Target, the small subunit of molybdopterin converting factor from unclassified Halobacteriales (possibly one domain of it): MRWKLFATLAETAGTSKLDVAADSAEPTLREAVDALLVAEPELETQLLDSEGELRSHIHLLCDGEDPFRAADGWETDVAAVDEIALFPPVTGG

Starting nanobody, numbered sequentially along the chain: EVQLVESGGGVVQPGGSLRLSCVASRIISSIPSMAWYRQTPGNQRDWLATIFSGDRTAYADSVKGRFTVSRDNAKNTVYLQMNSLRPEDTALYYCRDNYNGYWGQGTLVTVSS

This is the structural model for those sequences.
């Protein structure tokens, strides 16, 4: 899976782009995110809350589409997804 | 500072089982993810298993179906149950606090006939 990380997420990971091998041939979004966090454990508290859900204001797009609005959320099949993008909270203040 | 102490390593025959423990020196009631790695001489540490804050687990293909990671928050302990052990599983096994980046000292597992 190709990941695109923006702003503070890229700073934490030390890169704005990385490739993370999938655990299976037909990974879910949950599995893809868990694989990312295996590779970059420092991202976990920036991406997930204590219940393991995506933090509010983190935006996740699979090939430009929001799987939590337009697909099956964490259970979304991402085998055909080319890129997942992660955007941190907007610091507009 | 968190200190992590692994235990439960030893010598076991192929096909055998072991349960490793990793005891943390801090209360882990709202636990960040914890992980198990192993290392053979001359190689980097290989990731094996992670248990995330929501008790979700992930496994490397080489151990999937044979190893199970779990935790007991009351004992500040993470476990690695290793079944159907093979000679290739011989290694120094480490736990890691993924949130803080701390490593344990390691516990040696030897699988030998």
């Amino acid at each position: 899976m190709r990941w695109k990380l923006f702003a503070t997420l890229a700073e934490t990971a030390g890169t704005s782009k990385l490739d993370v091998a999938a655990d299976s041939a037909e990974p879910t979004l949950r599995e893809a995110v868990d694989a990312l966090l295996v590779a970059e454990p420092e991202l976990e508290t920036q991406l997930l809350d204590s219940e393991g859900e995506l933090r509010s204001h983190i935006h996740l797009l699979c090939d430009g589409e929001d799987p939590f609005r337009a697909a099956d959320g964490w259970e979304t099949d991402v085998a055909a997804v080319d890129e997942i993008a992660l955007f941190p909270p907007v610091t507009g203040g | 500072e968190v200190q992590l102490v692994e235990s439960g390593g030893g010598v076991v025959q192929p096909g055998g089982s072991l349960r490793l423990s990793c005891v943390a020196s801090r209360i882990i009631s709202s636990i960040p993810s914890m992980a198990w790695y192993r290392q053979t001489p001359g190689n980097q540490r290989d990731w094996l298993a992670t248990i995330f804050s929501g008790d979700r687990t992930a496994y490397a293909d080489s151990v999937k179906g044979r190893f199970t990671v779990s935790r007991d928050n009351a004992k500040n302990t993470v476990y690695l149950q290793m079944n159907s052990l093979r000679p290739e599983d011989t290694a120094l096994y480490y736990c890691r606090d993924n949130y803080n980046g701390y490593w344990g000292q390691g516990t040696l597992v030897t699988v030998s006939s």

All structures and binding outcomes here were predicted by computation, not measured.

## Candidate 1

The binder edits were F52→L and G54→T in CDR2, and N98→A in CDR3. F52 had rested against target D34 and L37, N98 against target P41, and G54 had no consistent partner. The change was predicted to hurt binding, and no reliable complex emerged. Shrinking both contacting side chains may have left too little buried surface. The starting sequence remained the working design.

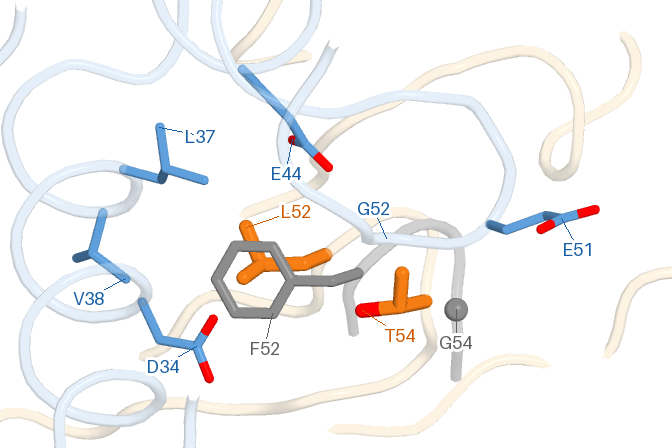
F52→L and G54→T near target D34, L37 and E44, with old side chains gray, new ones orange and target residues blue. The close-ups each come from a single predicted structure, whose polar contacts are dashed; the text follows the consensus of the predictions, so the two can differ.

## Candidate 2

F52→K replaced the binder's ring beside target D34 and L37, while S53→L enlarged a CDR2 serine that grazed target E44, D49, S50 and G52. The predicted call was worse, with no dependable placement, and neither edit was kept. Lysine may have suited nonpolar L37 poorly, as may leucine the serine's polar surroundings.

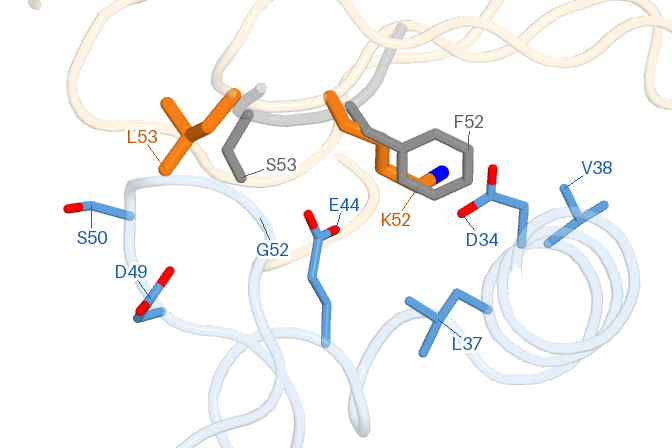
F52→K and S53→L, overlaid on the earlier pose, near target D34, L37 and S50.

## Candidate 3

S33→Q in CDR1 came with F52→M and S53→Y. Binder S33 had hydrogen-bonded to target E44, F52 had covered target D34 and L37, and S53 had brushed the loop around target S50. The computed binding call was a loss. The binder's position became uncertain, perhaps from crowding where both serines grew, and the edits were dropped.

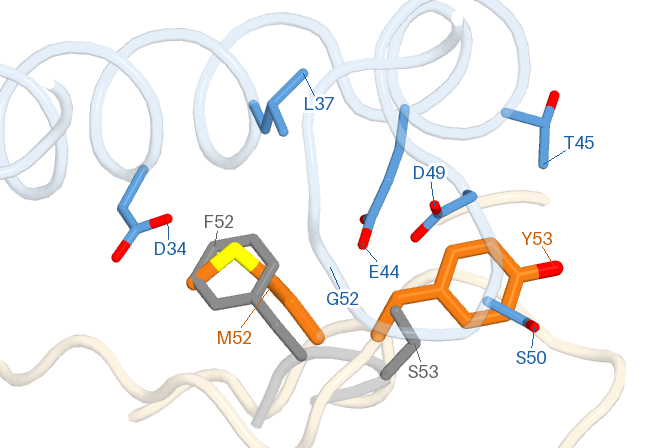
F52→M and S53→Y near target L37, E44 and S50.

## Candidate 4

F52→Y added a hydroxyl to the ring contacting target D34 and L37. R56→Y replaced a CDR2 arginine that formed a salt bridge with target D34 but also lay against positively charged target R30. So edited, the binder was expected to bind less strongly. No trustworthy arrangement showed which tyrosine was responsible, and the working design stood.

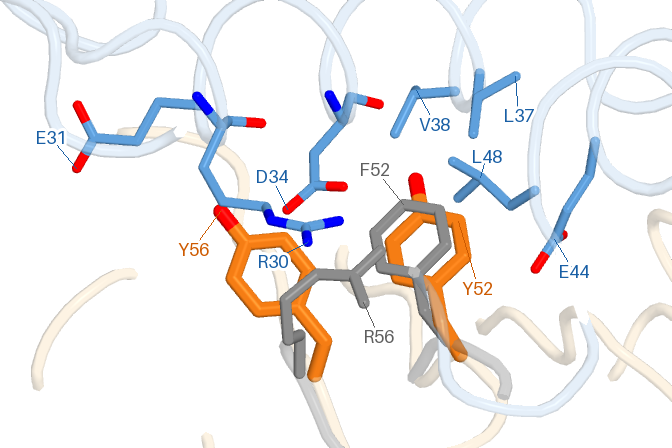
F52→Y and R56→Y, overlaid on the earlier pose, near target R30, D34 and L37.

## Candidate 5

T50→E and G54→N both fell in CDR2. Binder T50 had only skimmed target V38, and G54 had made no lasting contact. The pair was predicted to weaken binding and was discarded. The complex was unresolved, though a carboxylate beside a valine on an acidic surface was a plausible liability.

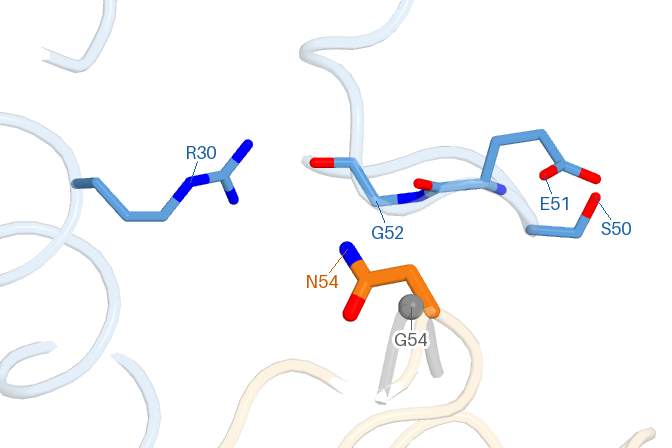
G54→N, overlaid on the earlier pose, near target R30, E51 and G52.

## Candidate 6

F52→Y, S53→D and G54→R rewrote adjacent binder positions. F52 had met target D34 and L37, S53 had lightly touched target E44 and the S50 loop, and G54 had been free. The modelled call was worse, without a convincing pose. Aspartate may have been repelled by target E44 and D49, but its effect was not isolated. Nothing was carried forward.

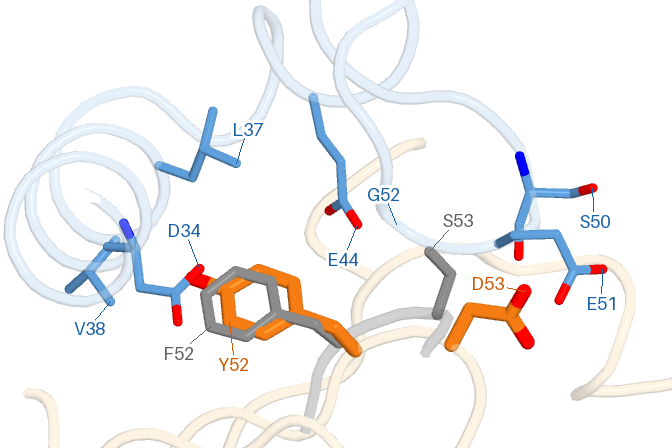
F52→Y and S53→D, overlaid on the earlier pose, near target D34, E44 and S50.

## Candidate 7

P32→H in CDR1 accompanied G54→Y and A58→V in CDR2. None of the old residues had engaged the target consistently. The predicted binding call was a gain, and this became the working design.

Binder Y54 now lay against target E44, L48, E51 and G52, and V58 reached target D34, while H32 remained unengaged. A broad ring in place of glycine probably buried unused surface, although the three edits shared the credit.

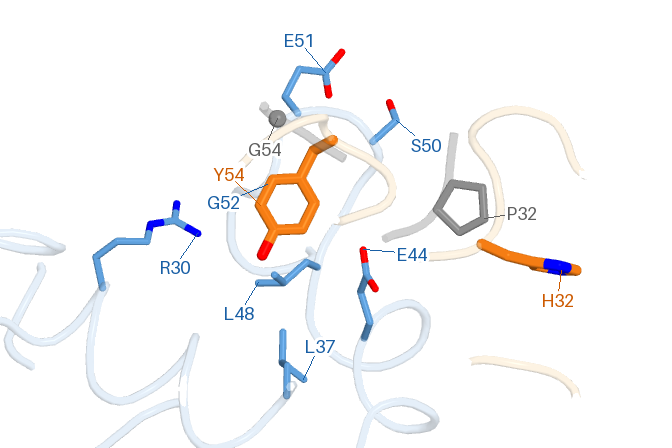
G54→Y and P32→H, with target E44, L48, E51 and G52.

## Candidate 8

I31→Q changed a CDR1 residue with no regular partner. R56→N replaced the arginine that paired with target D34 while pressing on target R30. With these edits, the binder was expected to bind more strongly, and both entered the working design.

Binder N56 hydrogen-bonded to target D34, and Q31 just reached target S50. New hydrogen bonds also joined the binder's S33 backbone to target E44, binder S53 to the target's S50 backbone, and binder Y54 to target R30. Binder V58 left target D34. A neutral amide plausibly satisfied D34 without repelling R30, though R56→N was not tested alone.

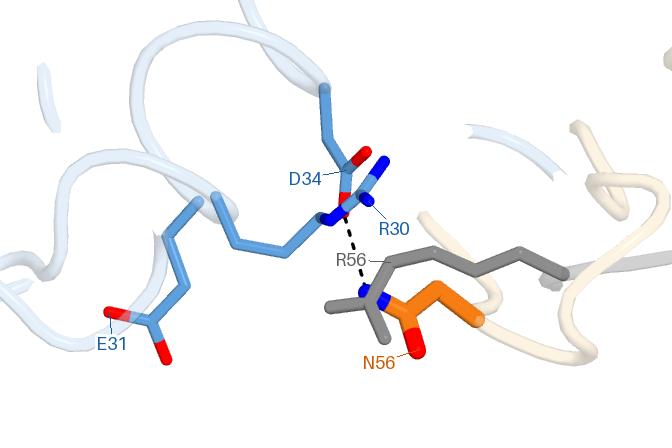
R56→N beside target R30, E31 and D34.

## Candidate 9

Y54→R replaced a binder tyrosine that now hydrogen-bonded to target R30 and D34 and nestled against both, along with target L48 and G52. The change was predicted to hurt binding severely, and it was rejected. No reliable complex remained. Arginine probably could not reproduce the ring's fit, and it may also have repelled R30.

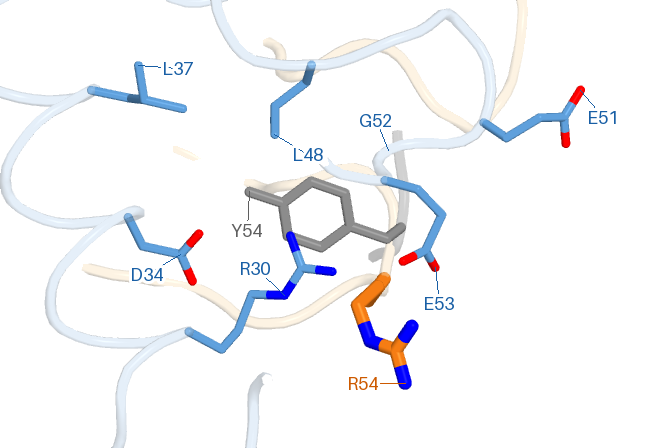
Y54→R among target R30, D34, L48 and G52.

## Candidate 10

S53→T added a methyl group to the binder serine bonded to the target's S50 backbone. The predicted call was about the same, and the working design kept serine.

T53 only grazed target E44, S50 and G52. The hydrogen bonds from the binder's S33 backbone to target E44 and from binder Y54 to target R30 disappeared. So did a like-charge approach between binder D61 and target D23, which may have offset those losses.

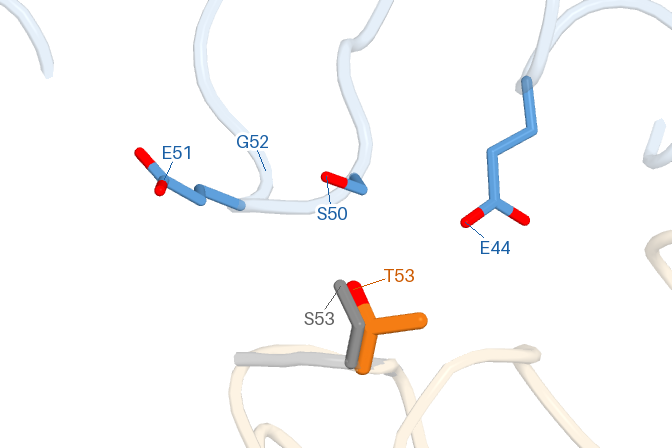
S53→T near target E44, S50 and G52.

## Candidate 11

Q31→Y was paired with Y54→R. Binder Q31 had scarcely reached target S50, whereas Y54 had bonded to target R30 and D34 and covered target L48. The computed binding call was a large loss, with no credible placement, and the pair was dropped. Y54→R had done similar damage alone, so the effect of Y31 was unclear.

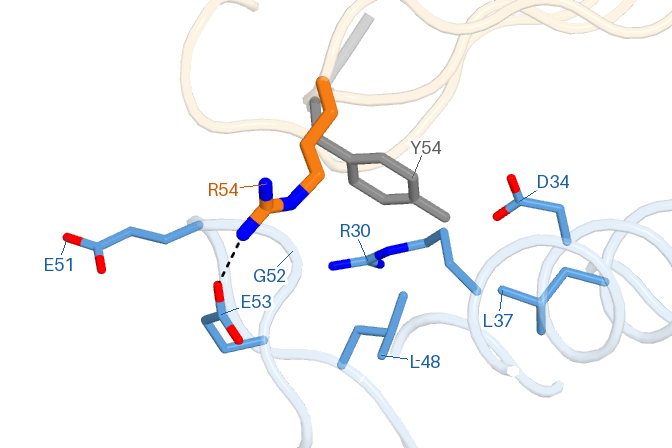
Y54→R near target R30, D34 and L48.

## Candidate 12

Y54→K put a flexible amine in place of the binder's ring among target R30, D34, L48 and G52. This binder was expected to bind far less strongly and was set aside. Its pose was uncertain. As with arginine, a positive charge near D34 apparently could not replace tyrosine's shape and hydroxyl.

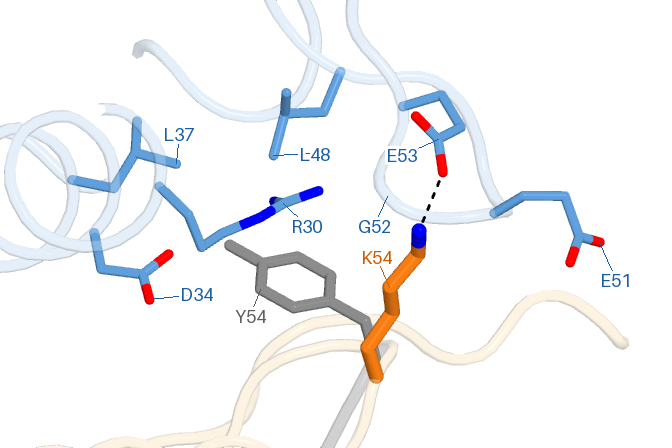
Y54→K among target R30, D34, L48 and G52.

## Candidate 13

F52→D and Y99→H altered two binder aromatics. F52 had leaned on target D34 and L37, and Y99, in CDR3, on target T45. The change was predicted to hurt binding greatly, leaving no dependable complex, and was not kept. Aspartate likely gave up nonpolar contact while facing another acid, and the smaller histidine may have added to the cost.

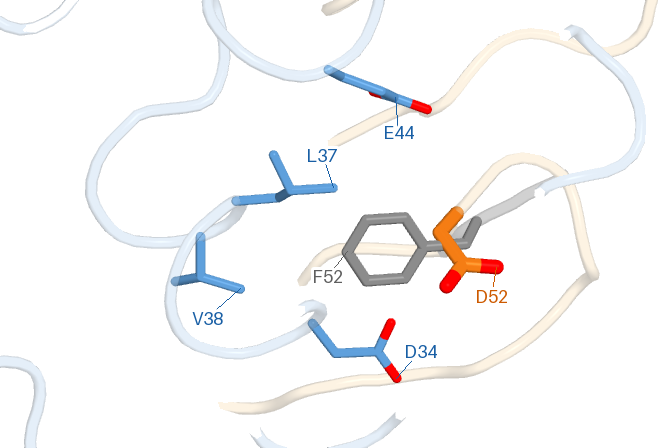
F52→D, overlaid on the earlier pose, near target D34, L37 and E44.

## Candidate 14

The edits were S33→G, F52→Y and Y54→F. Binder S33 had bonded to target E44 through side chain and backbone, F52 had contacted target D34 and L37, and Y54 had bonded to target R30 and D34. The modelled call was far worse, and the working design stood. No pose was trustworthy. Removing the hydroxyls at 33 and 54 could have mattered, as could adding one at 52.

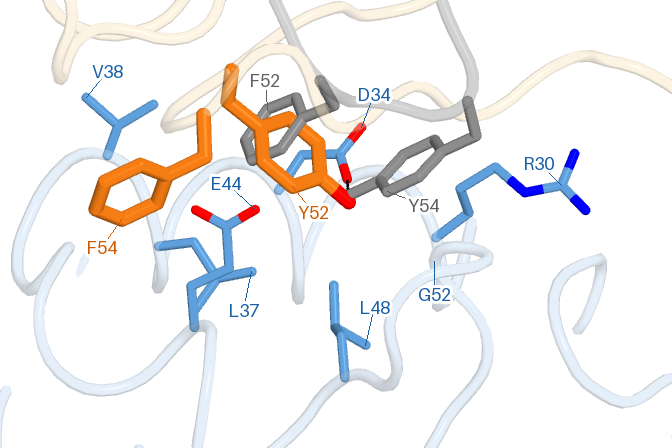
F52→Y and Y54→F near target R30, D34, L37 and E44.

## Candidate 15

Y54→N substituted a short amide for the binder tyrosine spanning target R30, D34, L48 and G52. The predicted binding call was a large loss, without a settled pose, and the edit was discarded. Since asparagine is neutral, charge alone could not explain the losses here. The common cause was more likely the missing ring and its well-placed hydroxyl.

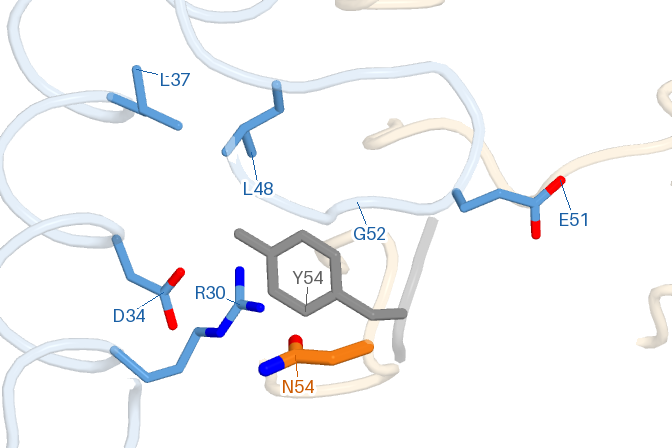
Y54→N among target R30, D34, L48 and G52.

## Candidate 16

Y99→W enlarged the CDR3 aromatic resting on target T45. With tryptophan, the binder was expected to bind more strongly, and this became the working design.

Binder W99 kept target T45, extended to S50 and hydrogen-bonded to E44. Binder F52 also reached target E44, while the binder's S33 backbone lost its bond to that residue. The indole probably helped by offering both a wider face and an NH donor for the carboxylate.

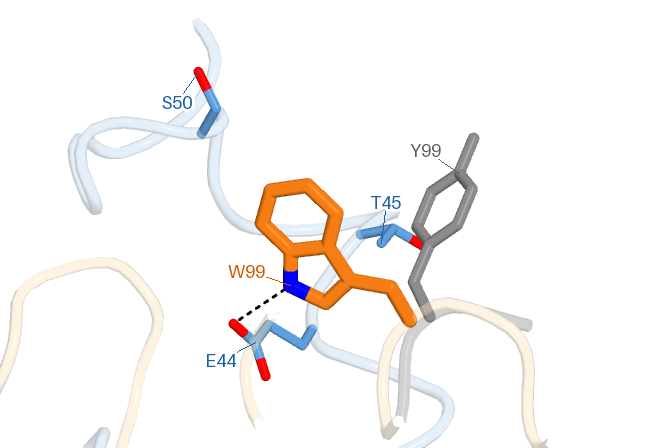
Y99→W with target E44, T45 and S50.

## Candidate 17

S53→A and N56→Y came with R96→F in CDR3. Binder S53 had hydrogen-bonded to the target's S50 backbone and N56 to target D34, while R96 had formed a salt bridge with target E42. The change was predicted to hurt binding badly and was rejected. The binder had no convincing placement, probably because these polar links were disrupted together.

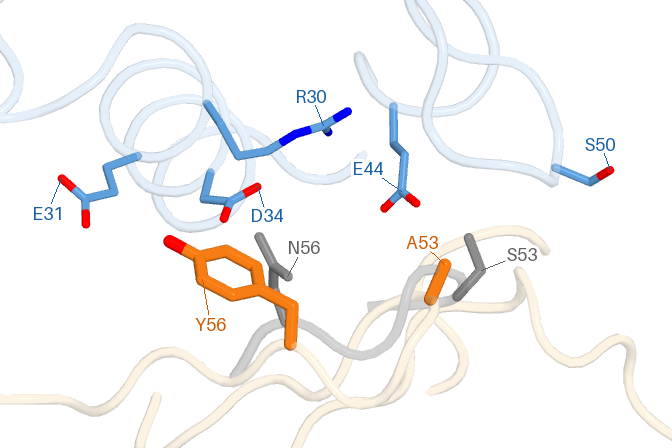
N56→Y and S53→A, overlaid on the earlier pose, near target R30, D34 and S50.

## Candidate 18

The edits were S53→T, Y59→F in CDR2, and N98→R. Binder S53 had bonded to the target's S50 backbone, Y59 had no stable contact, and N98 had rested on target P41. The computed call was far worse, and none was kept.

T53 retained its hydrogen bond, and F59 stayed unengaged. R98 still met target P41, adding a salt bridge to target E44 and a hydrogen bond to the target's L37 backbone. However, binder R96 lost its salt bridge with target E42, and binder Y54 shifted from target E51 toward D34. These exchanges did not clearly explain so large a drop.

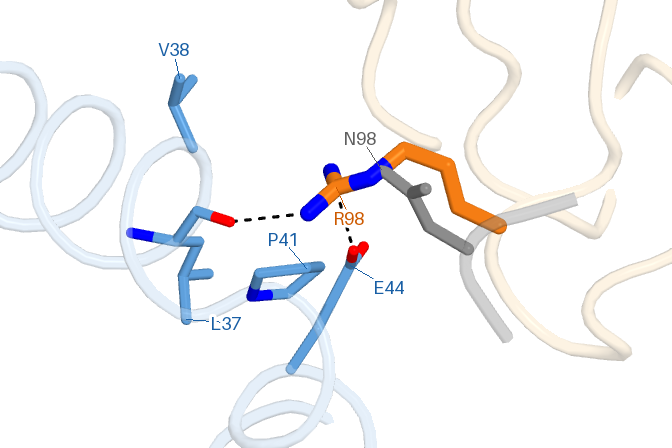
N98→R with target L37, V38, P41 and E44.

## The resulting design

Candidate 16 was the best overall, carrying I31→Q, P32→H, G54→Y, R56→N, A58→V and Y99→W. It was predicted to bind far better than the start, with a confidently modelled interface.

Final sequence: EVQLVESGGGVVQPGGSLRLSCVASRIISSQHSMAWYRQTPGNQRDWLATIFSYDNTVYADSVKGRFTVSRDNAKNTVYLQMNSLRPEDTALYYCRDNWNGYWGQGTLVTVSS

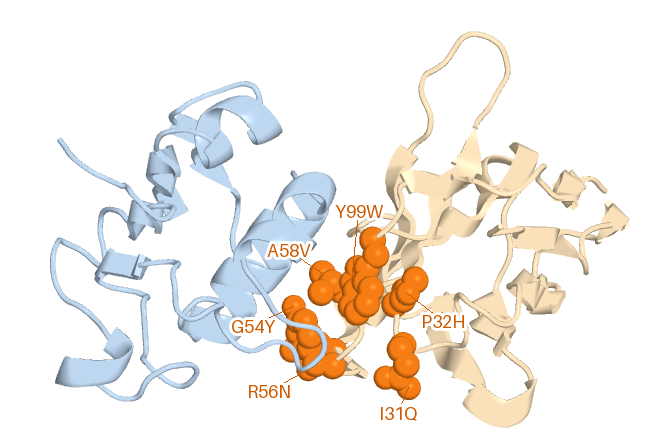
The final complex, with the target pale blue, the binder pale orange and side chains that differ from the start as orange spheres.

## What the predictions favored

The predictions favored aromatic binder residues over this largely acidic surface, with hydrogen bonds around them. Single edits gave the clearest evidence for Y54, which bonded to target R30 and D34 while covering L48 and the E51–G52 loop, and for W99, which engaged target E44, T45 and S50. Binder F52 covered target D34, L37 and E44. Every candidate replacing it lost ground, though always with other edits. Framework W47 and CDR2 V58 supplied nonpolar contact with target V38.

Small, neutral polar side chains suited the neighboring positions: binder S33 for target E44, S53 for the target's S50 backbone, N56 for target D34 and N98 against target P41. Threonine was tolerated at 53. Binder R96 and framework K64 formed salt bridges with target E42 and D23, although binder D61 remained close to the like-charged D23.

The predictions disfavored arginine, lysine or asparagine in place of Y54. Less certainly, they argued against positive charge near target R30, acids at binder positions 50, 52 and 53, and bulky residues at 33, 53 and 56. Positive charge was no general answer to this acidic target, where side-chain shape and hydrogen-bond placement appeared to matter more.